# Side-chain variants of a minibinder against Derepression protein

The binder covered a surface formed by two helical stretches of Derepression protein. One presented a cluster of arginines followed by a largely nonpolar patch, and the other carried two tyrosines among serines, a valine and an aspartate.

Target sequence: MANRKQQRAYAARRHIQTEINRRLYRASRVAQIMHINMLHERSHALSNIYSASVFSYLADDLHELQQLIQQQNKLH

Starting minibinder, 73 residues: MSKEEIFEATMKLLKSYKPIEILAAAYLYVKGGRRPGNDEKLLEVLRDIARETKDPYTRRAAEIAVELVEDAQ

In silico complex, binder last:
Amino acid sequence: MANRKQQRAYAARRHIQTEINRRLYRASRVAQIMHINMLHERSHALSNIYSASVFSYLADDLHELQQLIQQQNKLH
Amino acid sequence: MSKEEIFEATMKLLKSYKPIEILAAAYLYVKGGRRPGNDEKLLEVLRDIARETKDPYTRRAAEIAVELVEDAQ
């Protein structure tokens, strides 16, 4: 029977892993939307501004994902 | 831009039902225009879009936008 410390550590790793999976999936979906948008739209100044904003969001989201992975590594 | 001007711009972008504009609107709102009182109005519109649209990419964008606003709370 696992002790309470081991059970809490396992739960914490599972929670962080769930958050990592959610953010990874979300980043993949955003990249897919960007890809489809570029294949099917003519380039315009307004479209470029919106695309730049979404790329900035994606970069931020991936940075936060890196921090979650580092946090998980500290839990072993 | 004031937070109210950002919110109005966000609401206008959502009217397009275009995935890229929905994502850009959510990002604009969360990064510069967020107010708790406006969160509920924005979430209501985004959830309606996700429910009403027949375009899976528009639905996906609206769902992501909901996550962005909820994560900011």

In the starting model, binder helix 2 lay across the target's Tyr50, Val54 and Tyr57, while helix 4 ran past its Arg22, Arg26 and Arg29. All structures and effects on binding came from computation, and none was measured. Each mutation was made on the best design so far, called the template.

## Trial 1: L68M

L68M gave a predicted gain in binding. Leu68, on binder helix 4, had rested against the target's Tyr57, and methionine kept that contact. Nearby, the binder's Tyr27 switched its hydrogen bond from target Ser56 to Asp60. The flexible, unbranched methionine may have fitted the aromatic ring more comfortably, although the contacts alone did not settle the cause. The variant became the template.

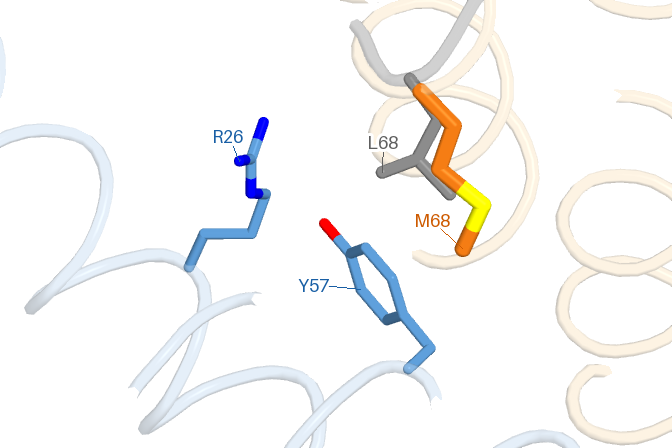
L68M, with the old side chain in gray, the new one in orange and target Arg26 and Tyr57 in blue. Dashes in these pictures mark polar contacts in a single prediction; the text counts only contacts that most of the models share.

## Trial 2: E21V

The calculation favored E21V. Both glutamate and valine at this helix 2 position lay against the target's Tyr50, while the neighboring binder Ile20 traded a contact with target Val54 for one with Ser51. Valine probably offered the ring a compact nonpolar surface without the cost of partly burying a charge. E21V was carried forward alongside L68M.

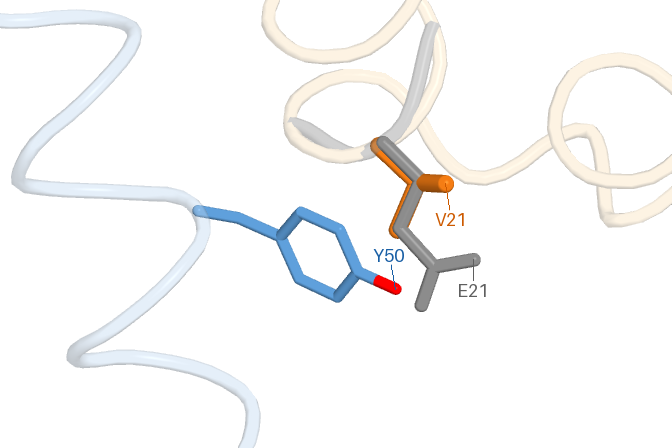
E21V beside the target's Tyr50.

## Trial 3: D71N

D71N was predicted to bind far worse. In the template, Asp71 on helix 4 formed salt bridges with the target's Arg22 and Arg26. Asparagine has nearly the same shape but no charge, and the variant could not be placed reliably on the target. That suggested that the negative charge mattered here, and Asp71 stayed.

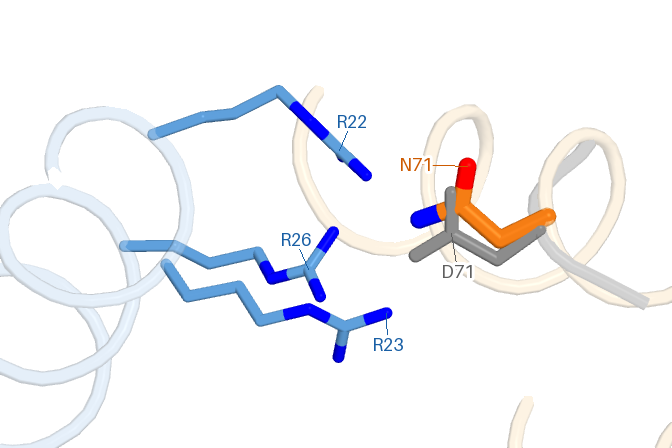
D71N laid onto the template's pose, with target Arg22, Arg23 and Arg26.

## Trial 4: L28A

L28A produced a large predicted loss and was dropped. Leu28, on helix 2, had no consistent contact with the target, so lost interface contacts could not explain why the alanine variant lacked a dependable binding mode. The leucine may instead have supported the binder's own fold, holding its helices in position.

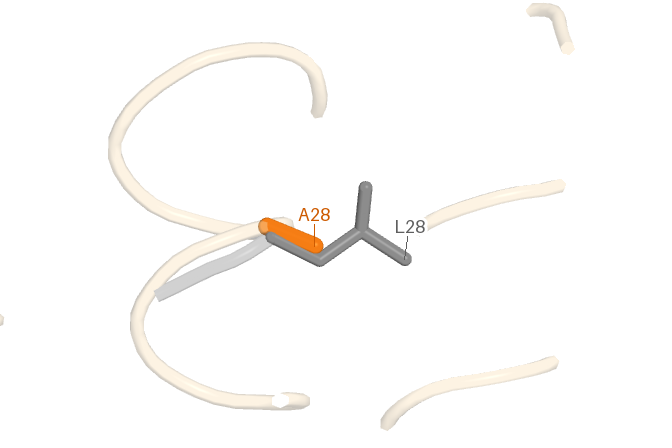
L28A laid onto the template's pose, with no target residue near enough to draw.

## Trial 5: Y27K

Y27K was strongly disfavored by the calculation. Tyr27, on helix 2, had lain against the target's Ser53, Ser56 and Tyr57 and hydrogen-bonded to Asp60. Lysine still touched target Tyr57, and it made a hydrogen bond to Ser56 and a salt bridge with Asp60. However, the Ser53 contact disappeared, as did the bridge from binder Lys31 to Asp60. One ion pair had thus replaced another, apparently leaving nothing to compensate for the broad aromatic ring. The template kept its tyrosine.

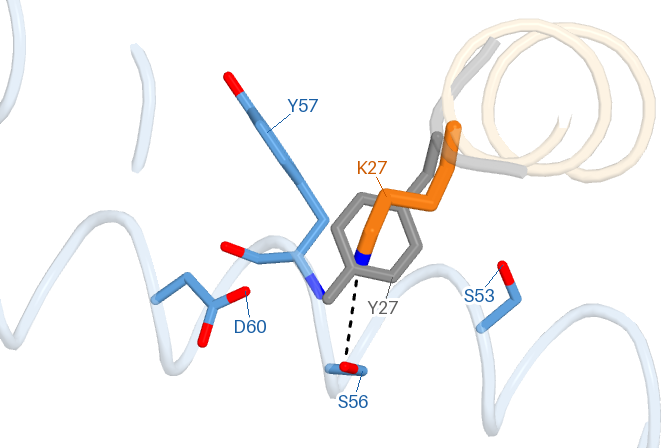
Y27K among target Ser53, Ser56, Tyr57 and Asp60.

## Trial 6: E67W

E67W was predicted to destabilize the complex severely. Glu67, on helix 4, had paired with the target's Arg22 and Arg26 and also lay along the Arg26 side chain. With tryptophan, no trustworthy arrangement of the two proteins emerged. Losing the charge, adding a bulky ring, or both could have been responsible, and the mutation was set aside.

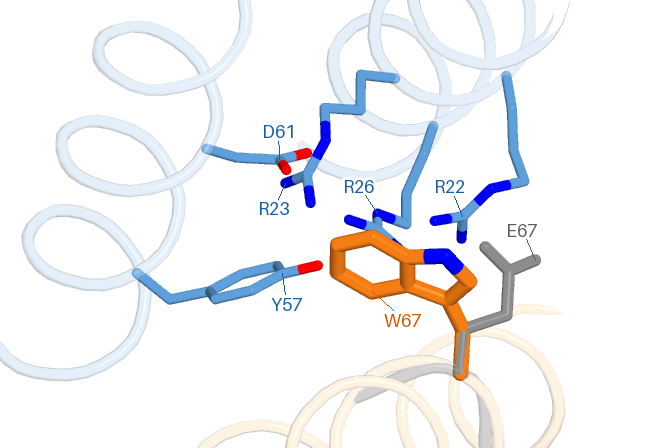
E67W superimposed on the template's pose, with target Arg22, Arg23, Arg26, Tyr57 and Asp61.

## Trial 7: D71Q

A large predicted loss followed D71Q. Where the binder's aspartate had bridged target Arg22 and Arg26, glutamine only grazed Arg22. Binder Glu67 also lost its salt bridge to that arginine, and binder Ile20 lost contact with target Ser51. Neither neutral amide had substituted for Asp71, which strengthened the inference that this site needed a carboxylate. The template was unchanged.

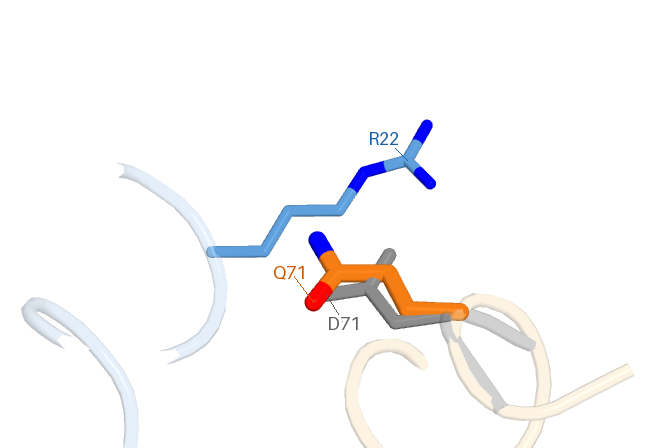
D71Q near target Arg22, with the template binder laid onto the variant's pose.

## Trial 8: P19R

The P19R variant was predicted to bind much worse and was not kept. Pro19, early in helix 2, made only glancing contact with the target's Ile33, and the arginine variant's placement was uncertain. So slight a contact explained little. Proline often suits the first turn of a helix, and a long cationic side chain may also have been hard to accommodate beside this nonpolar patch.

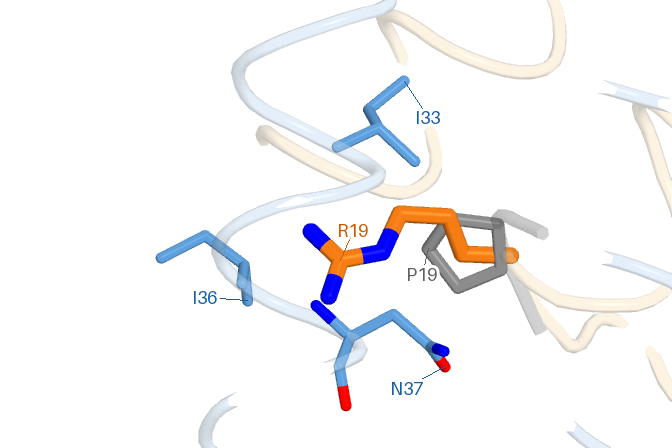
P19R laid onto the template's pose, with target Ile33, Ile36 and Asn37.

## Trial 9: I64L

The calculation strongly disfavored I64L. From helix 4, Ile64 reached Arg26, Arg29, Val30 and Tyr57, touching both helical stretches of the target. Leucine retained the two arginine contacts but lost Val30 and Tyr57. Because the two side chains are isomers, the result pointed to shape: branching at the beta carbon seemed to fill this site better. Isoleucine was retained.

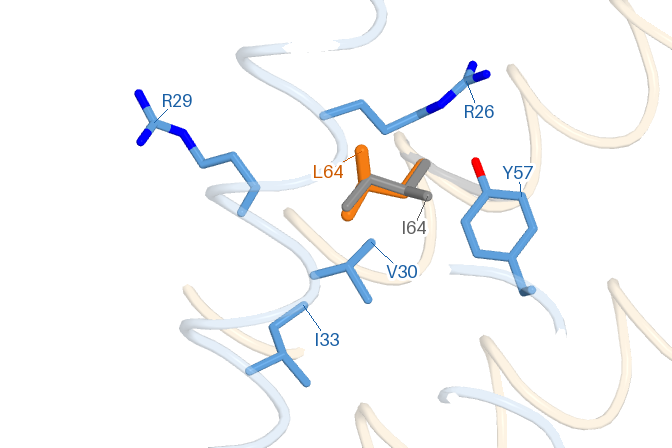
I64L with target Arg26, Arg29, Val30, Ile33 and Tyr57.

## Trial 10: L23Y

L23Y brought a steep predicted loss. Leu23, on helix 2, had nestled against the target's Ile33 and Val54, whereas the tyrosine variant had no well-defined position on the target. This aliphatic site probably lacked room for a rigid ring, and burying a hydroxyl could have added to the cost. Leu23 remained in the template.

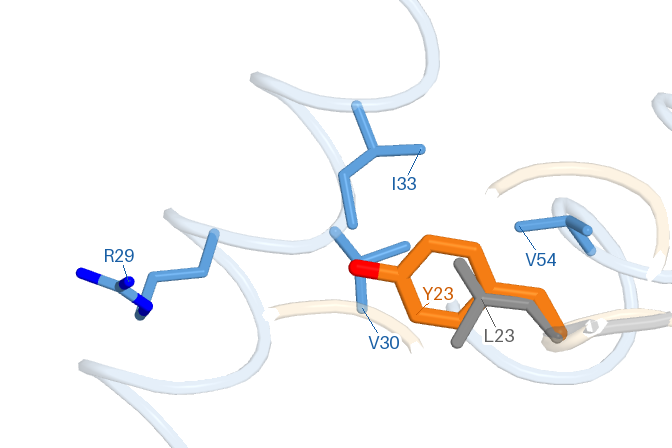
L23Y overlaid on the template's pose, with target Arg29, Val30, Ile33 and Val54.

## Trial 11: A24Q

A24Q was predicted to destabilize the complex greatly. Ala24, on helix 2, set its methyl group against the target's Tyr50. Glutamine touched both Tyr50 and Ser53, but Leu13 on binder helix 1 lost its own contact with Tyr50. The longer side chain may have disturbed the close fit around that ring, so the added contact brought no net benefit. The mutation was discarded.

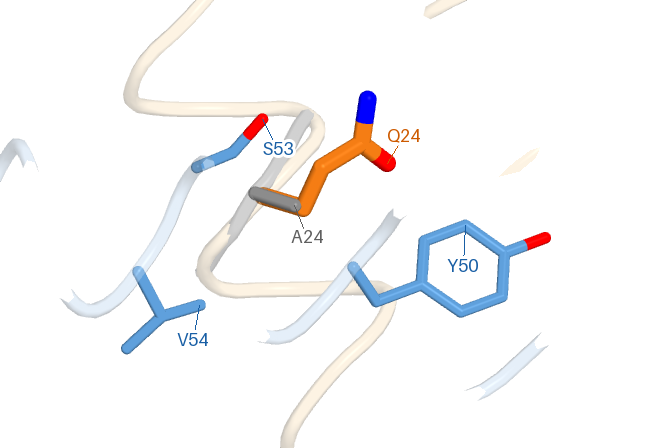
A24Q facing target Tyr50, Ser53 and Val54.

## Trial 12: Y27M

With Y27M, the design was predicted to bind far worse. Methionine touched the target's Val54 and Tyr57 but gave up the tyrosine's contacts with Ser53 and Ser56 and its hydrogen bond to Asp60. Binder Ile20 also shifted from target Ser51 to Val54. Nonpolar contact alone appeared insufficient at this partly polar site, and Tyr27 was kept.

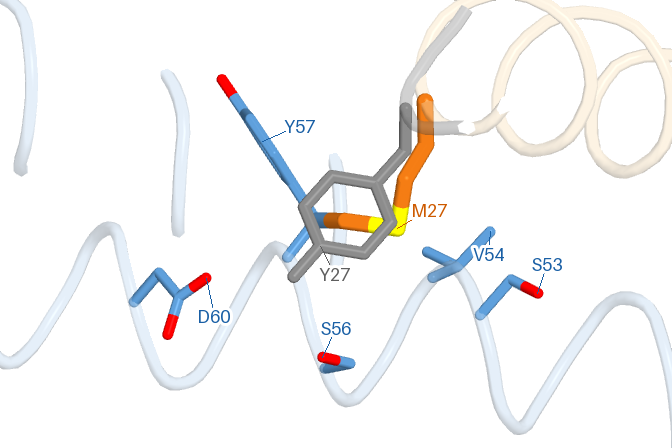
Y27M with target Ser53, Val54, Ser56, Tyr57 and Asp60.

## Trial 13: A24L

A24L was heavily disfavored by the calculation. Replacing the small alanine against target Tyr50 with leucine left the complex without a reliable model. Since polar glutamine and nonpolar leucine had both fared badly, size was the likelier constraint at binder position 24. The template kept alanine.

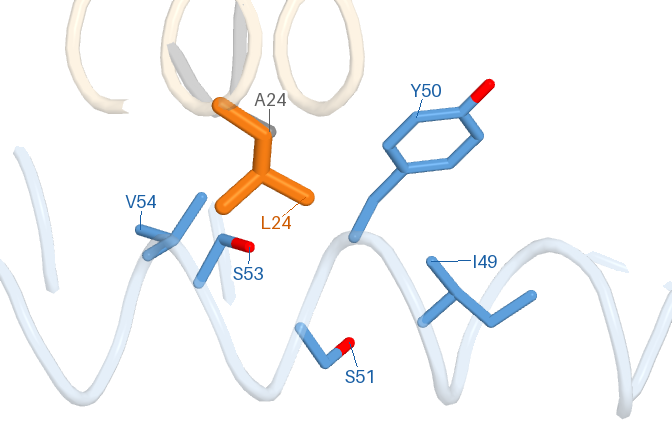
A24L laid onto the template's pose, with target Ile49, Tyr50, Ser51, Ser53 and Val54.

## Trial 14: V21W

V21W led to a large predicted loss. The binder's Val21 had sat against target Tyr50, and although tryptophan can stack with tyrosine, no convincing bound geometry was obtained. Taken with E21V, this suggested that the position suited a nonpolar side chain only if it was compact. Valine stayed.

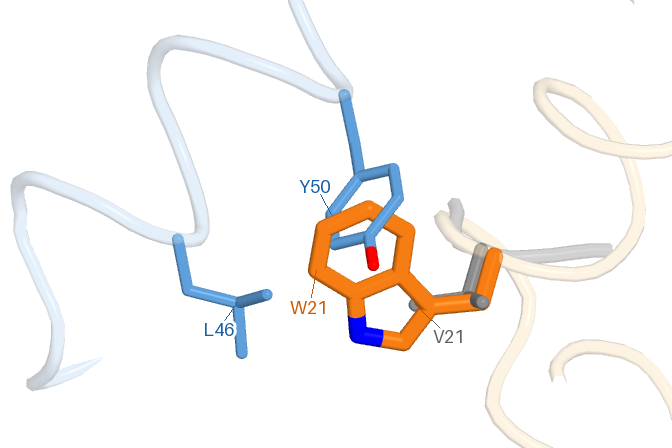
V21W superimposed on the template's pose, with target Leu46 and Tyr50.

## Trial 15: R60S

R60S was predicted to stabilize the complex. Arg60, on binder helix 4, had leaned on the target's Arg29 and Ile33 and hydrogen-bonded to Gln32, but it also held a positive charge close to that of Arg29. Serine lost the hydrogen bond and only brushed Arg29 and Ile33. Relief of charge repulsion plausibly outweighed the contacts given up. R60S joined L68M and E21V in the template.

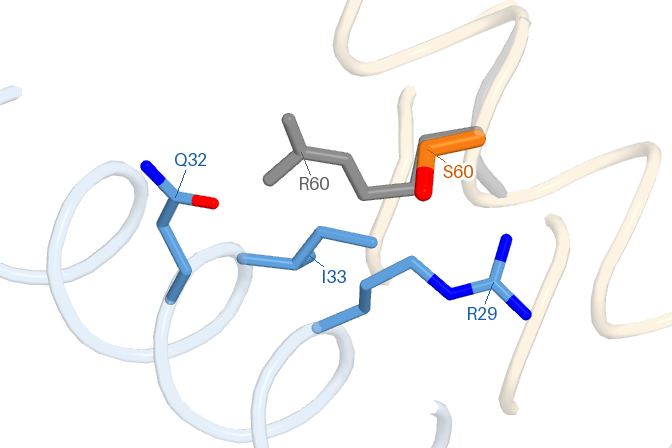
R60S opposite target Arg29, Gln32 and Ile33.

## Trial 16: I64L

On the template containing Ser60, I64L again gave a large predicted loss. Leucine contacted the target's Arg26 and Arg29 but missed Val30 and Tyr57, both of which isoleucine reached. Binder Tyr27 also lost the hydrogen bond to target Ser56 that it had regained in this template. The apparent need for isoleucine's shape therefore persisted after the change one helical turn away, and Ile64 was retained.

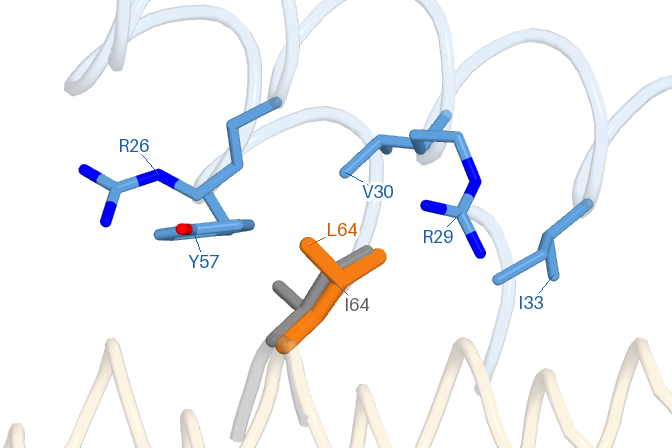
I64L in the Ser60 template, with target Arg26, Arg29, Val30, Ile33 and Tyr57.

## Trial 17: Y27M

Y27M, repeated on the same template, was predicted to bind much worse. Here the binder's tyrosine hydrogen-bonded to both Ser56 and Asp60 of the target. Methionine maintained contact with target Ser53 and Tyr57 but made neither bond, and binder Ile64 lost touch with target Tyr57. As with the earlier substitutions, the combination of ring and hydroxyl seemed hard to replace. The mutation was not carried forward.

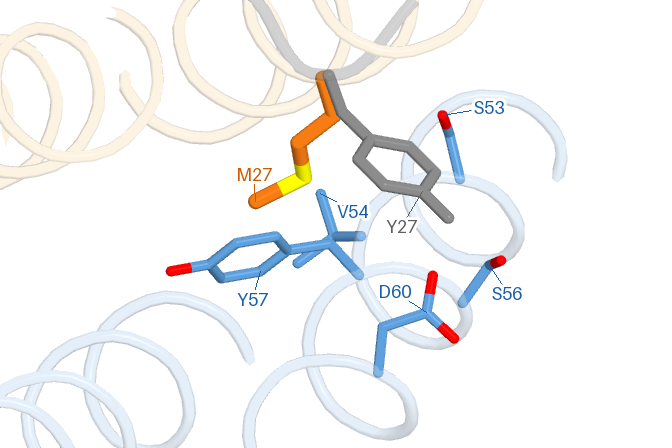
Y27M in the Ser60 template, with target Ser53, Val54, Ser56, Tyr57 and Asp60.

## Trial 18: L23F

L23F was sharply disfavored by the calculation and left the template unchanged. The binder's leucine had fitted against target Ile33 and Val54, but the phenylalanine variant could not be positioned with any certainty. Phenylalanine lacks tyrosine's hydroxyl, so the bulk and flat shape of the ring were the simplest explanation for both results at position 23.

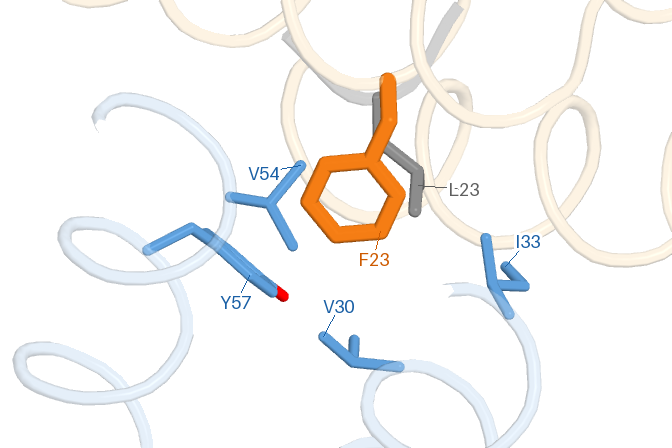
L23F laid onto the template's pose, with target Val30, Ile33, Val54 and Tyr57.

## The final design

The best design in the series carried E21V/R60S/L68M. It was predicted to bind far better than the starting sequence, and its interface was modelled with confidence.

Final sequence: MSKEEIFEATMKLLKSYKPIVILAAAYLYVKGGRRPGNDEKLLEVLRDIARETKDPYTRSAAEIAVEMVEDAQ

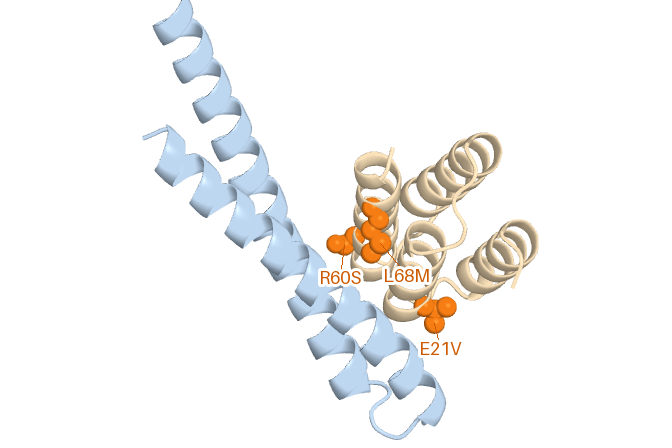
The final complex, with the target in pale blue, the binder in pale orange and the E21V/R60S/L68M side chains as orange spheres.

## What this target wants from a binder

At the target's arginine cluster, the predictions favored acidic partners. In the final model, binder Glu67 paired with Arg22 and Arg26, and Asp71 with both of these and Arg23. Opposite target Arg29, a small neutral serine at binder position 60 was preferred to arginine.

Across the nonpolar surface, they favored closely fitting side chains. The binder's Leu13, Ile20, compact Val21 and small Ala24 gathered around target Tyr50, although the first two were never varied. Binder Leu23 met target Ile33 and Val54, beta-branched Ile64 reached target Val30 and Tyr57, and Met68 was preferred to leucine beside that same tyrosine. Binder position 27 was best served by tyrosine, with its ring against the target helix and its hydroxyl bonded to Ser56 and Asp60.

The predictions argued against neutralizing binder positions 67 or 71, placing a positive charge beside target Arg29, enlarging Ala24, introducing aromatic rings at 21 or 23, or exchanging Ile64 for leucine. They also favored keeping the binder's Pro19 and Leu28, which made little or no contact with the target but may have supported the shape of the binding surface.